The target is archaeal ribonuclease P protein component 1: MKINPQNILQHELIGLRTEVEDSTNKEVEGLFGTVVDETRNMLVIKNTSGKDKKIPKAGTTFVFELPEVKVRLRGDMLVSRPEDRIKK

The starting binder is a nanobody, numbered sequentially along its chain: QWQLVESGGGLVQAGGSLRLSCTASGFAVSDHSNGWYRQTAGNEREWVASIDPGGNTNYADSVKGRFTISRDNAKNTVYLQMNSLKPEDTAVYYCAAFIYRNGVADLYWGQGTPVTVSS

Predicted starting complex, target first:
Amino acid sequence: MKINPQNILQHELIGLRTEVEDSTNKEVEGLFGTVVDETRNMLVIKNTSGKDKKIPKAGTTFVFELPEVKVRLRGDMLVSRPEDRIKK
Amino acid sequence: QWQLVESGGGLVQAGGSLRLSCTASGFAVSDHSNGWYRQTAGNEREWVASIDPGGNTNYADSVKGRFTISRDNAKNTVYLQMNSLKPEDTAVYYCAAFIYRNGVADLYWGQGTPVTVSS
Repeated sequence: MKINPQNILQHELIGLRTEVEDSTNKEVEGLFGTVVDETRNMLVIKNTSGKDKKIPKAGTTFVFELPEVKVRLRGDMLVSRPEDRIKK
Repeated sequence: QWQLVESGGGLVQAGGSLRLSCTASGFAVSDHSNGWYRQTAGNEREWVASIDPGGNTNYADSVKGRFTISRDNAKNTVYLQMNSLKPEDTAVYYCAAFIYRNGVADLYWGQGTPVTVSS
């Protein structure tokens, strides 16, 4: 199924480009990159320099780039193991 | 101020029916995609149903044939008709809207309405 704003909460996030728009950790605000891994509480984002950064889902607002639109999500909504969150 | 207010939750016996309402203020429900999600204690929020501006609907497999999402544009309200309810449908139900501004979709939530299905 094509990823869209309605299904993103139950969709694989690996491979999506994303920006950290707001975070309780201000050092990571503005981080751009590609999601390369996901755990229950974290997204691993490869930045433009090729370095992997572990970013907490909770307390972070992400903007994900989809084919036709960007989606702003609070990472609190993504706190779950990927195998439990992702639906077919 | 954009707001979503859910109502219609409550206690119902298995096999029963319930209709949830989600009334929006600050935006028109017909201009955006809307959905229903549910959450049980200690678990992730699960997608249940969605309706897009064109009226196309989609449902999670666990509710297909039992739940119907619809909207009333004149009342600015989205509904979830839940039939043949089962104890596993017990959850807090959340209305959601995707608001598009400047090429970005924002996700807005209501505060939730609890539904309990007793056996």

All structures and changes in binding described here are predictions, not measurements.

The first variant carries p.Gly103Lys in the binder's CDR3 loop and ranks worse than the starting design, which remains the parent. Gly103 makes a backbone hydrogen bond with target Lys70. Adding a positive charge near that lysine may be unfavorable, but the variant cannot be placed reliably on the target, so the cause is uncertain.

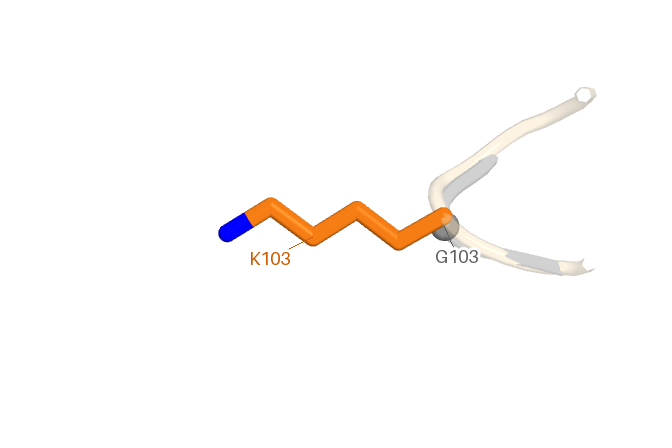
Binder mutation p.Gly103Lys, with the old residue in gray and the new in orange; target residues, blue in close-ups, are too distant to appear here. The close-ups each come from a single predicted structure, whose polar contacts are dashed; some don't hold up in repeat predictions, and the text doesn't count them.

The CDR3 mutation p.Phe98Tyr is predicted to be deleterious and is dropped. Phe98 rests against target Pro5 and Gln6. Tyrosine adds only a hydroxyl, which suggests little room for a polar group at the ring's tip, although there is no dependable model of the complex to confirm this.

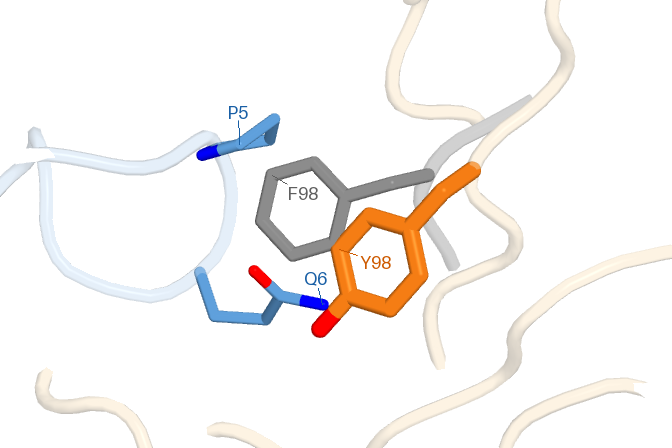
Binder mutation p.Phe98Tyr beside target Pro5 and Gln6.

With p.Ala105Val, also in CDR3, predicted affinity increases greatly. Ala105 touches target Pro5 and Val71 while its backbone hydrogen-bonds to the backbone of target Lys70 and Arg72. Valine keeps these bonds and packs against target Pro5 and Val69. Its branched, nonpolar side chain probably fills this hydrophobic patch better and favors the extended shape needed to pair with a strand. This variant becomes the parent.

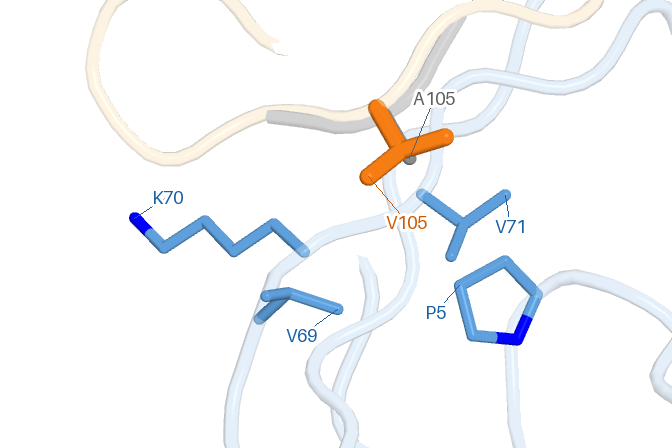
Binder mutation p.Ala105Val with target Pro5, Val69, Lys70 and Val71.

Combining p.Tyr100Pro and p.Gly103Ala has a negative predicted effect, and neither is kept. Ala103 preserves the backbone bond to target Lys70, but proline gives up the contact between Tyr100 and target Val69. A new salt bridge from binder Glu46 to target Lys87 does not compensate. Losing the ring or constraining the loop could be responsible; the pair does not separate these effects.

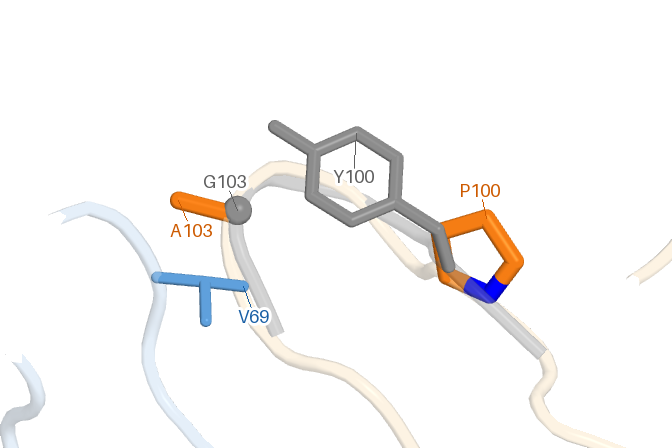
Binder mutations p.Tyr100Pro and p.Gly103Ala with target Val69.

The CDR3 mutation p.Asp106Thr is predicted to be neutral, leaving the parent unchanged. The salt bridge to target Arg72 becomes a hydrogen bond, and packing against that arginine persists. Binder Leu107 gains a backbone bond to the same residue but loses touch with target Leu73. These exchanges appear to balance.

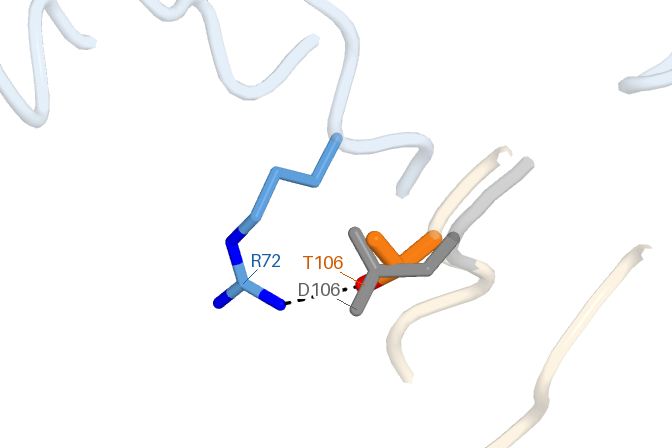
Binder mutation p.Asp106Thr beside target Arg72.

At the neighboring position, p.Leu107Ile ranks better than the parent. Leucine contacts target Leu73, whereas isoleucine reaches both Val71 and Leu73, and binder Val105 now meets target Val71 too. Moving the branch closer to the backbone seems to improve the fit against the strand's nonpolar side chains without adding bulk. The mutation is carried forward.

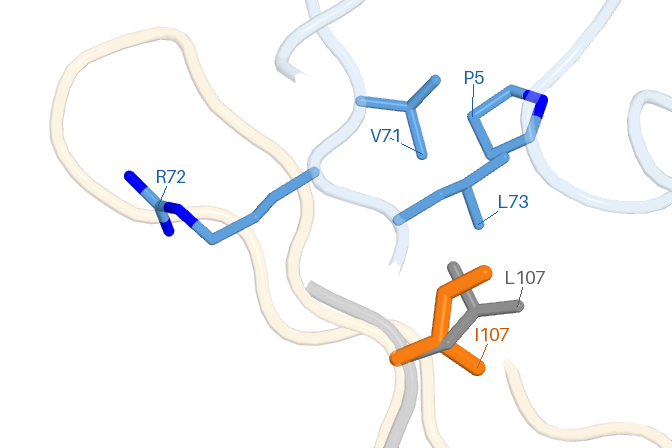
Binder mutation p.Leu107Ile among target Pro5, Val71, Arg72 and Leu73.

In CDR1, p.Ser33Thr leaves predicted affinity about the same. Serine only grazes target Gln6, while threonine, with its extra methyl group, packs against it. This small addition is apparently insufficient alone, and the parent keeps serine.

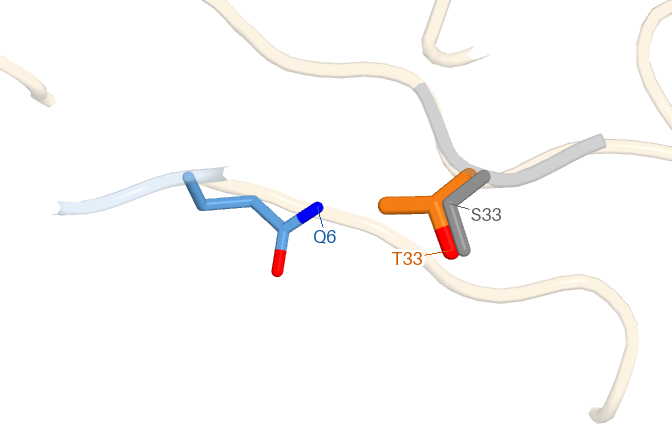
Binder mutation p.Ser33Thr beside target Gln6.

A variant with both p.Ser33Thr and p.Gly103Lys ranks level with the parent and is set aside. Thr33 again meets target Gln6, and Lys103 retains the backbone bond to target Lys70. The same lysine is unfavorable in the starting design, so its cost seems to depend on context, perhaps on how firmly the rest of CDR3 is anchored.

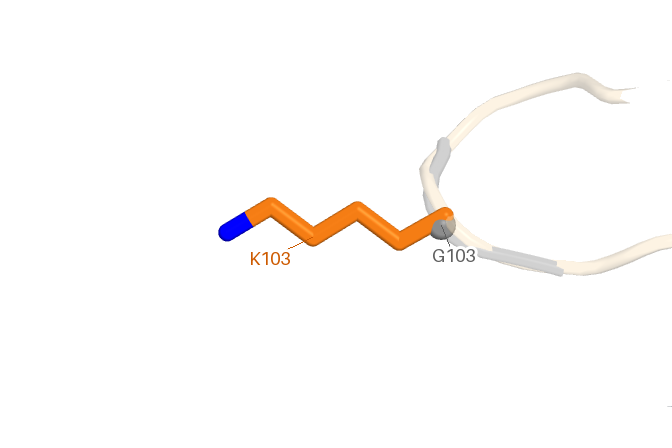
Binder mutation p.Gly103Lys, with no target residue near enough to show.

Together, p.Gly103Gln and p.Val105Arg are expected to give a much weaker binder, and both are discarded. In the parent, both positions bond to the target strand's backbone, and Val105 sits among target Pro5, Val69 and Val71. No reliable binding mode emerges for the variant. Forcing a long, charged arginine into that nonpolar patch is the likelier problem, though glutamine may contribute.

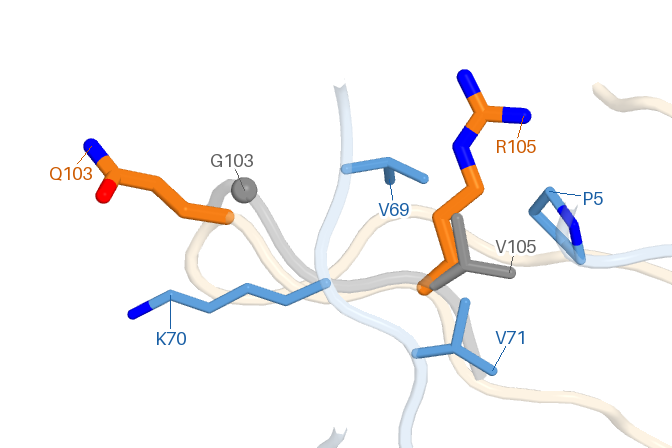
Binder mutations p.Gly103Gln and p.Val105Arg with target Pro5, Val69, Lys70 and Val71.

The predicted effect of p.Ile99Asp in CDR3 is neutral, so the parent stands. Neither side chain makes lasting contact with the target. Nearby, however, binder Tyr100 gains packing against target Pro5 and a hydrogen bond to target Gln6. Possibly offsetting this, binder Glu44 loses its hydrogen bond to target Ser80, and binder Asp106 stops packing against target Arg72.

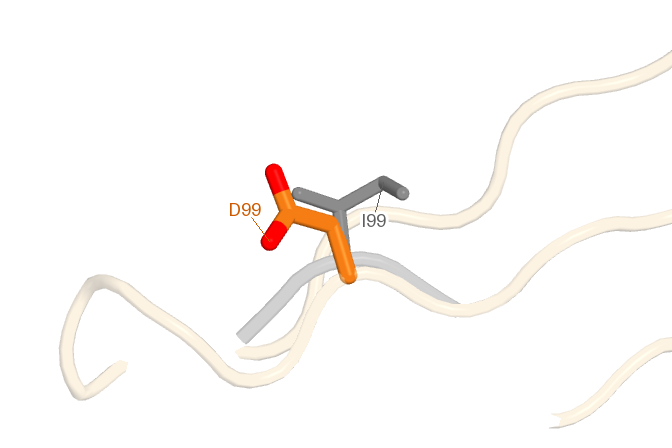
Binder mutation p.Ile99Asp, with no target residue close enough to draw.

With p.Ile107Glu, predicted affinity decreases sharply, and isoleucine is retained. Glutamate still contacts target Val71 and Leu73, adding target Pro5 and a backbone bond to target Arg72. Yet the binder shifts, and its framework loses hydrogen bonds from Tyr37 to the target Gln6 backbone and from Glu44 to target Ser80. Stripping water from a carboxylate to place it among nonpolar groups probably costs more than the added contacts return.

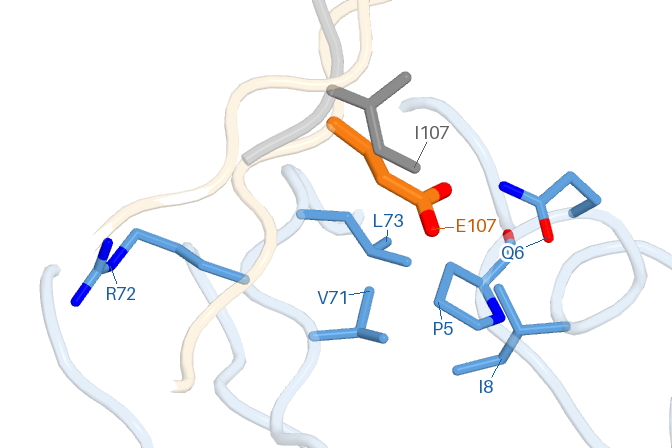
Binder mutation p.Ile107Glu among target Pro5, Gln6, Ile8, Val71, Arg72 and Leu73.

The p.Ser33Ala variant ranks about the same as the parent and is not adopted. Alanine, like serine, only brushes target Gln6, suggesting that the serine hydroxyl contributes little.

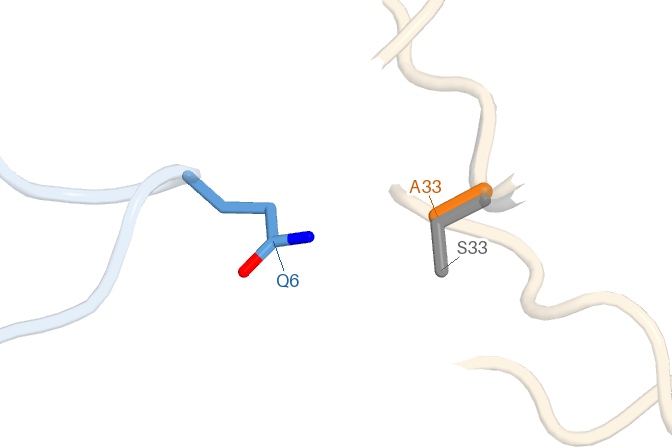
Binder mutation p.Ser33Ala beside target Gln6.

Pairing p.Ser50Gly in CDR2 with p.Val104Trp in CDR3 is predicted to be strongly deleterious, and neither is retained. Glycine loses a marginal contact with target Gln6. Tryptophan keeps valine's contacts with target Lys70 and Arg72 and reaches target Val63, but binder Val105 loses its backbone bond to Arg72. The bulky ring may disturb the strand pairing, although added flexibility from glycine cannot be excluded.

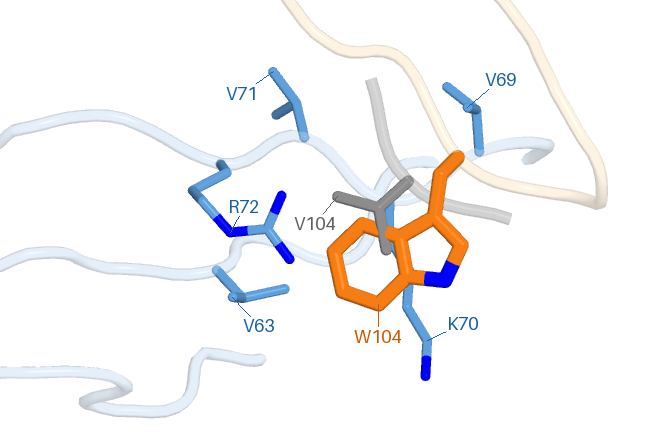
Binder mutation p.Val104Trp with target Val63 and Val69 through Arg72.

The combination of p.Ser50Val and p.Tyr100Asp is predicted to be neutral, and the parent is unchanged. Val50 packs against target Gln6, which serine scarcely reaches, while Asp100 keeps only a trace of tyrosine's contact with target Val69. A gain at one site may cancel a loss at the other.

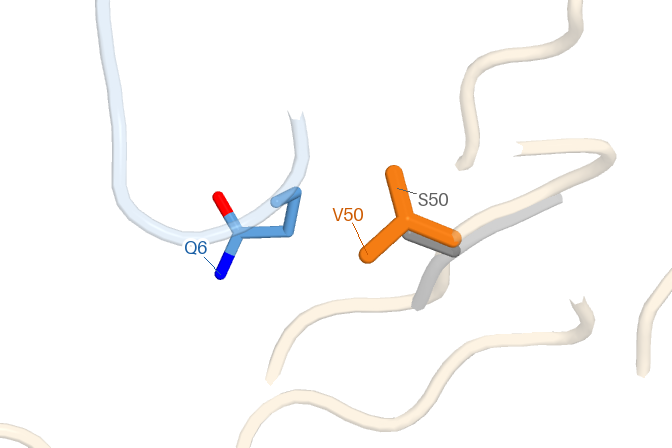
Binder mutation p.Ser50Val beside target Gln6.

A variant carrying p.Ser50Phe and p.Asp106Thr ranks worse and is dropped. Phe50 lies against target Gln6, Thr106 has only a hydrogen bond to target Arg72 in place of the salt bridge and packing, and binder Val105 loses contact with target Val71. Since p.Asp106Thr alone is neutral in an earlier parent, suspicion falls on the large phenylalanine, but the backgrounds differ.

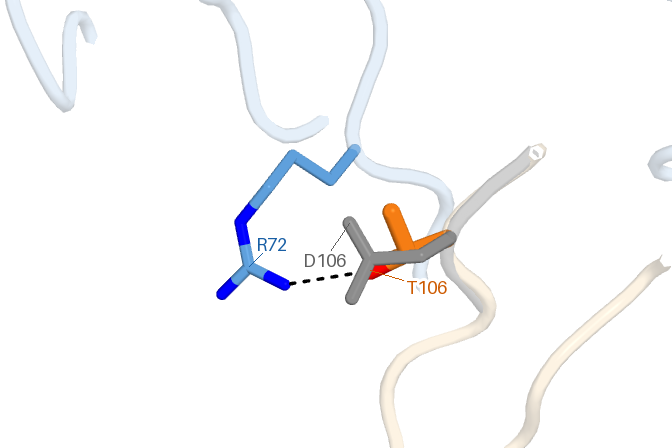
Binder mutation p.Asp106Thr next to target Arg72.

The mutation p.Val105Gln is expected to yield a weaker binder, so valine stays. Glutamine touches the same target residues, Pro5, Val69 and Val71, and preserves the backbone bonds, so the contacts alone do not explain the result. A polar amide is presumably less suited to this hydrophobic patch.

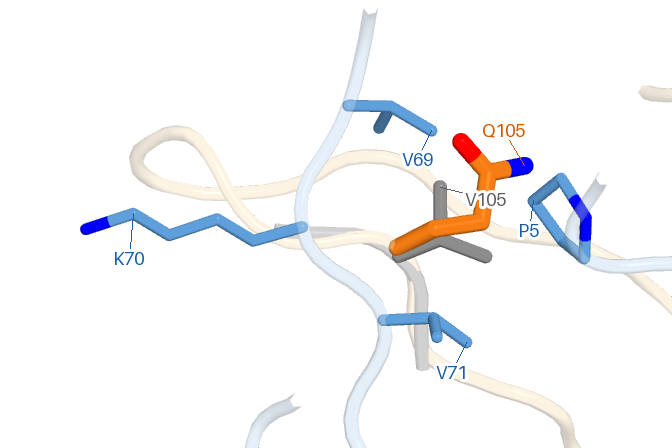
Binder mutation p.Val105Gln with target Pro5, Val69, Lys70 and Val71.

When p.Ser33Thr and p.Ile99Asp are combined, the predicted effect is positive, and the variant becomes the parent. Thr33 packs against target Gln6. Asp99 has no stable target contact, but binder Tyr100 again gains target Pro5 and a hydrogen bond to Gln6, with the same losses at binder Glu44 and Asp106 as for p.Ile99Asp alone. Each mutation is neutral singly, so small gains around target Gln6 may reinforce one another.

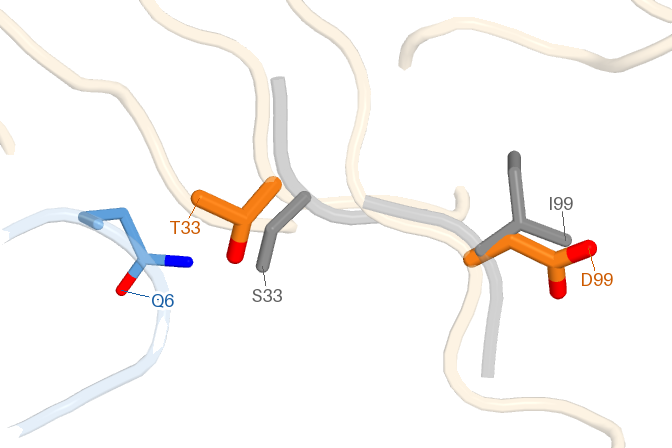
Binder mutations p.Ser33Thr and p.Ile99Asp with target Gln6.

Introducing p.Tyr100Arg with p.Asp106Thr greatly decreases predicted affinity, and both are rejected. Arg100 only skims target Pro5, losing tyrosine's packing there and on target Val69 as well as its hydrogen bond to target Gln6. Thr106 trades the salt bridge with target Arg72 for a hydrogen bond. Binder Thr33 and Ile107 also lose their packing against target Gln6 and Val71, respectively. Removing the ring is plausibly the larger cost, though it is not tested alone.

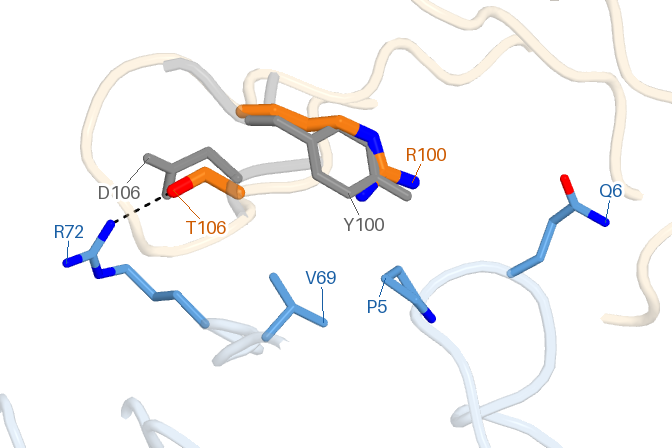
Binder mutations p.Tyr100Arg and p.Asp106Thr with target Pro5, Gln6, Val69 and Arg72.

The best design carries p.Ser33Thr, p.Ile99Asp, p.Ala105Val and p.Leu107Ile. It ranks far better than the start, and its interface is predicted with confidence. Its sequence is: QWQLVESGGGLVQAGGSLRLSCTASGFAVSDHTNGWYRQTAGNEREWVASIDPGGNTNYADSVKGRFTISRDNAKNTVYLQMNSLKPEDTAVYYCAAFDYRNGVVDIYWGQGTPVTVSS

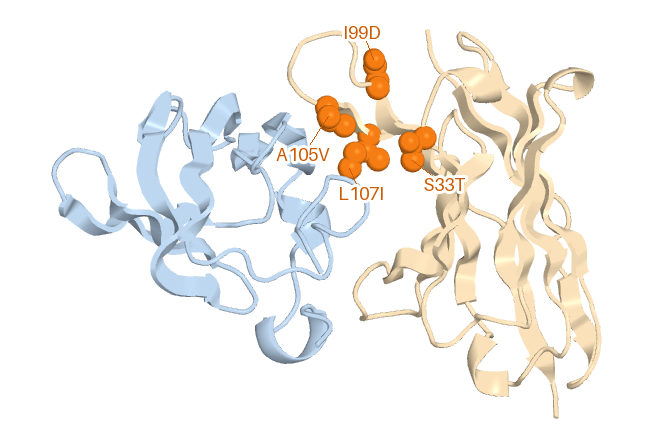
The final complex, with the target in pale blue, the binder in pale orange and side chains that differ from the start as orange spheres.

Against this target, the predictions favor a CDR3 that pairs its backbone with target Lys70 and Arg72 and covers target Pro5, Val69 and Val71 with compact, branched, nonpolar side chains. Valine at binder position 105 gives the largest gain, followed by isoleucine at 107. Beside them, binder Val104 lies against the strand and Asp106 forms a salt bridge with target Arg72, although threonine can stand in for Asp106 in at least one background.

Around target Pro5 and Gln6, the favored binder residues are aromatic Phe98 and Tyr100, supported by Thr33 and Asp99 as a pair. The framework completes the modelled interface: Tyr37 bonds to the target Gln6 backbone, Glu46 and Trp47 engage target Gln10, Glu44 meets target Arg85, and Arg45 and Trp109 cover target Met77. These framework positions are untested by mutation.

The predictions argue against polar or charged side chains at binder positions 105 and 107, even when contacts persist, and against a hydroxyl on Phe98. With less certainty, because the evidence comes from paired mutations, they also disfavor bulky rings at binder positions 50 and 104 and proline or arginine at 100. No tested replacement improves on Gly103.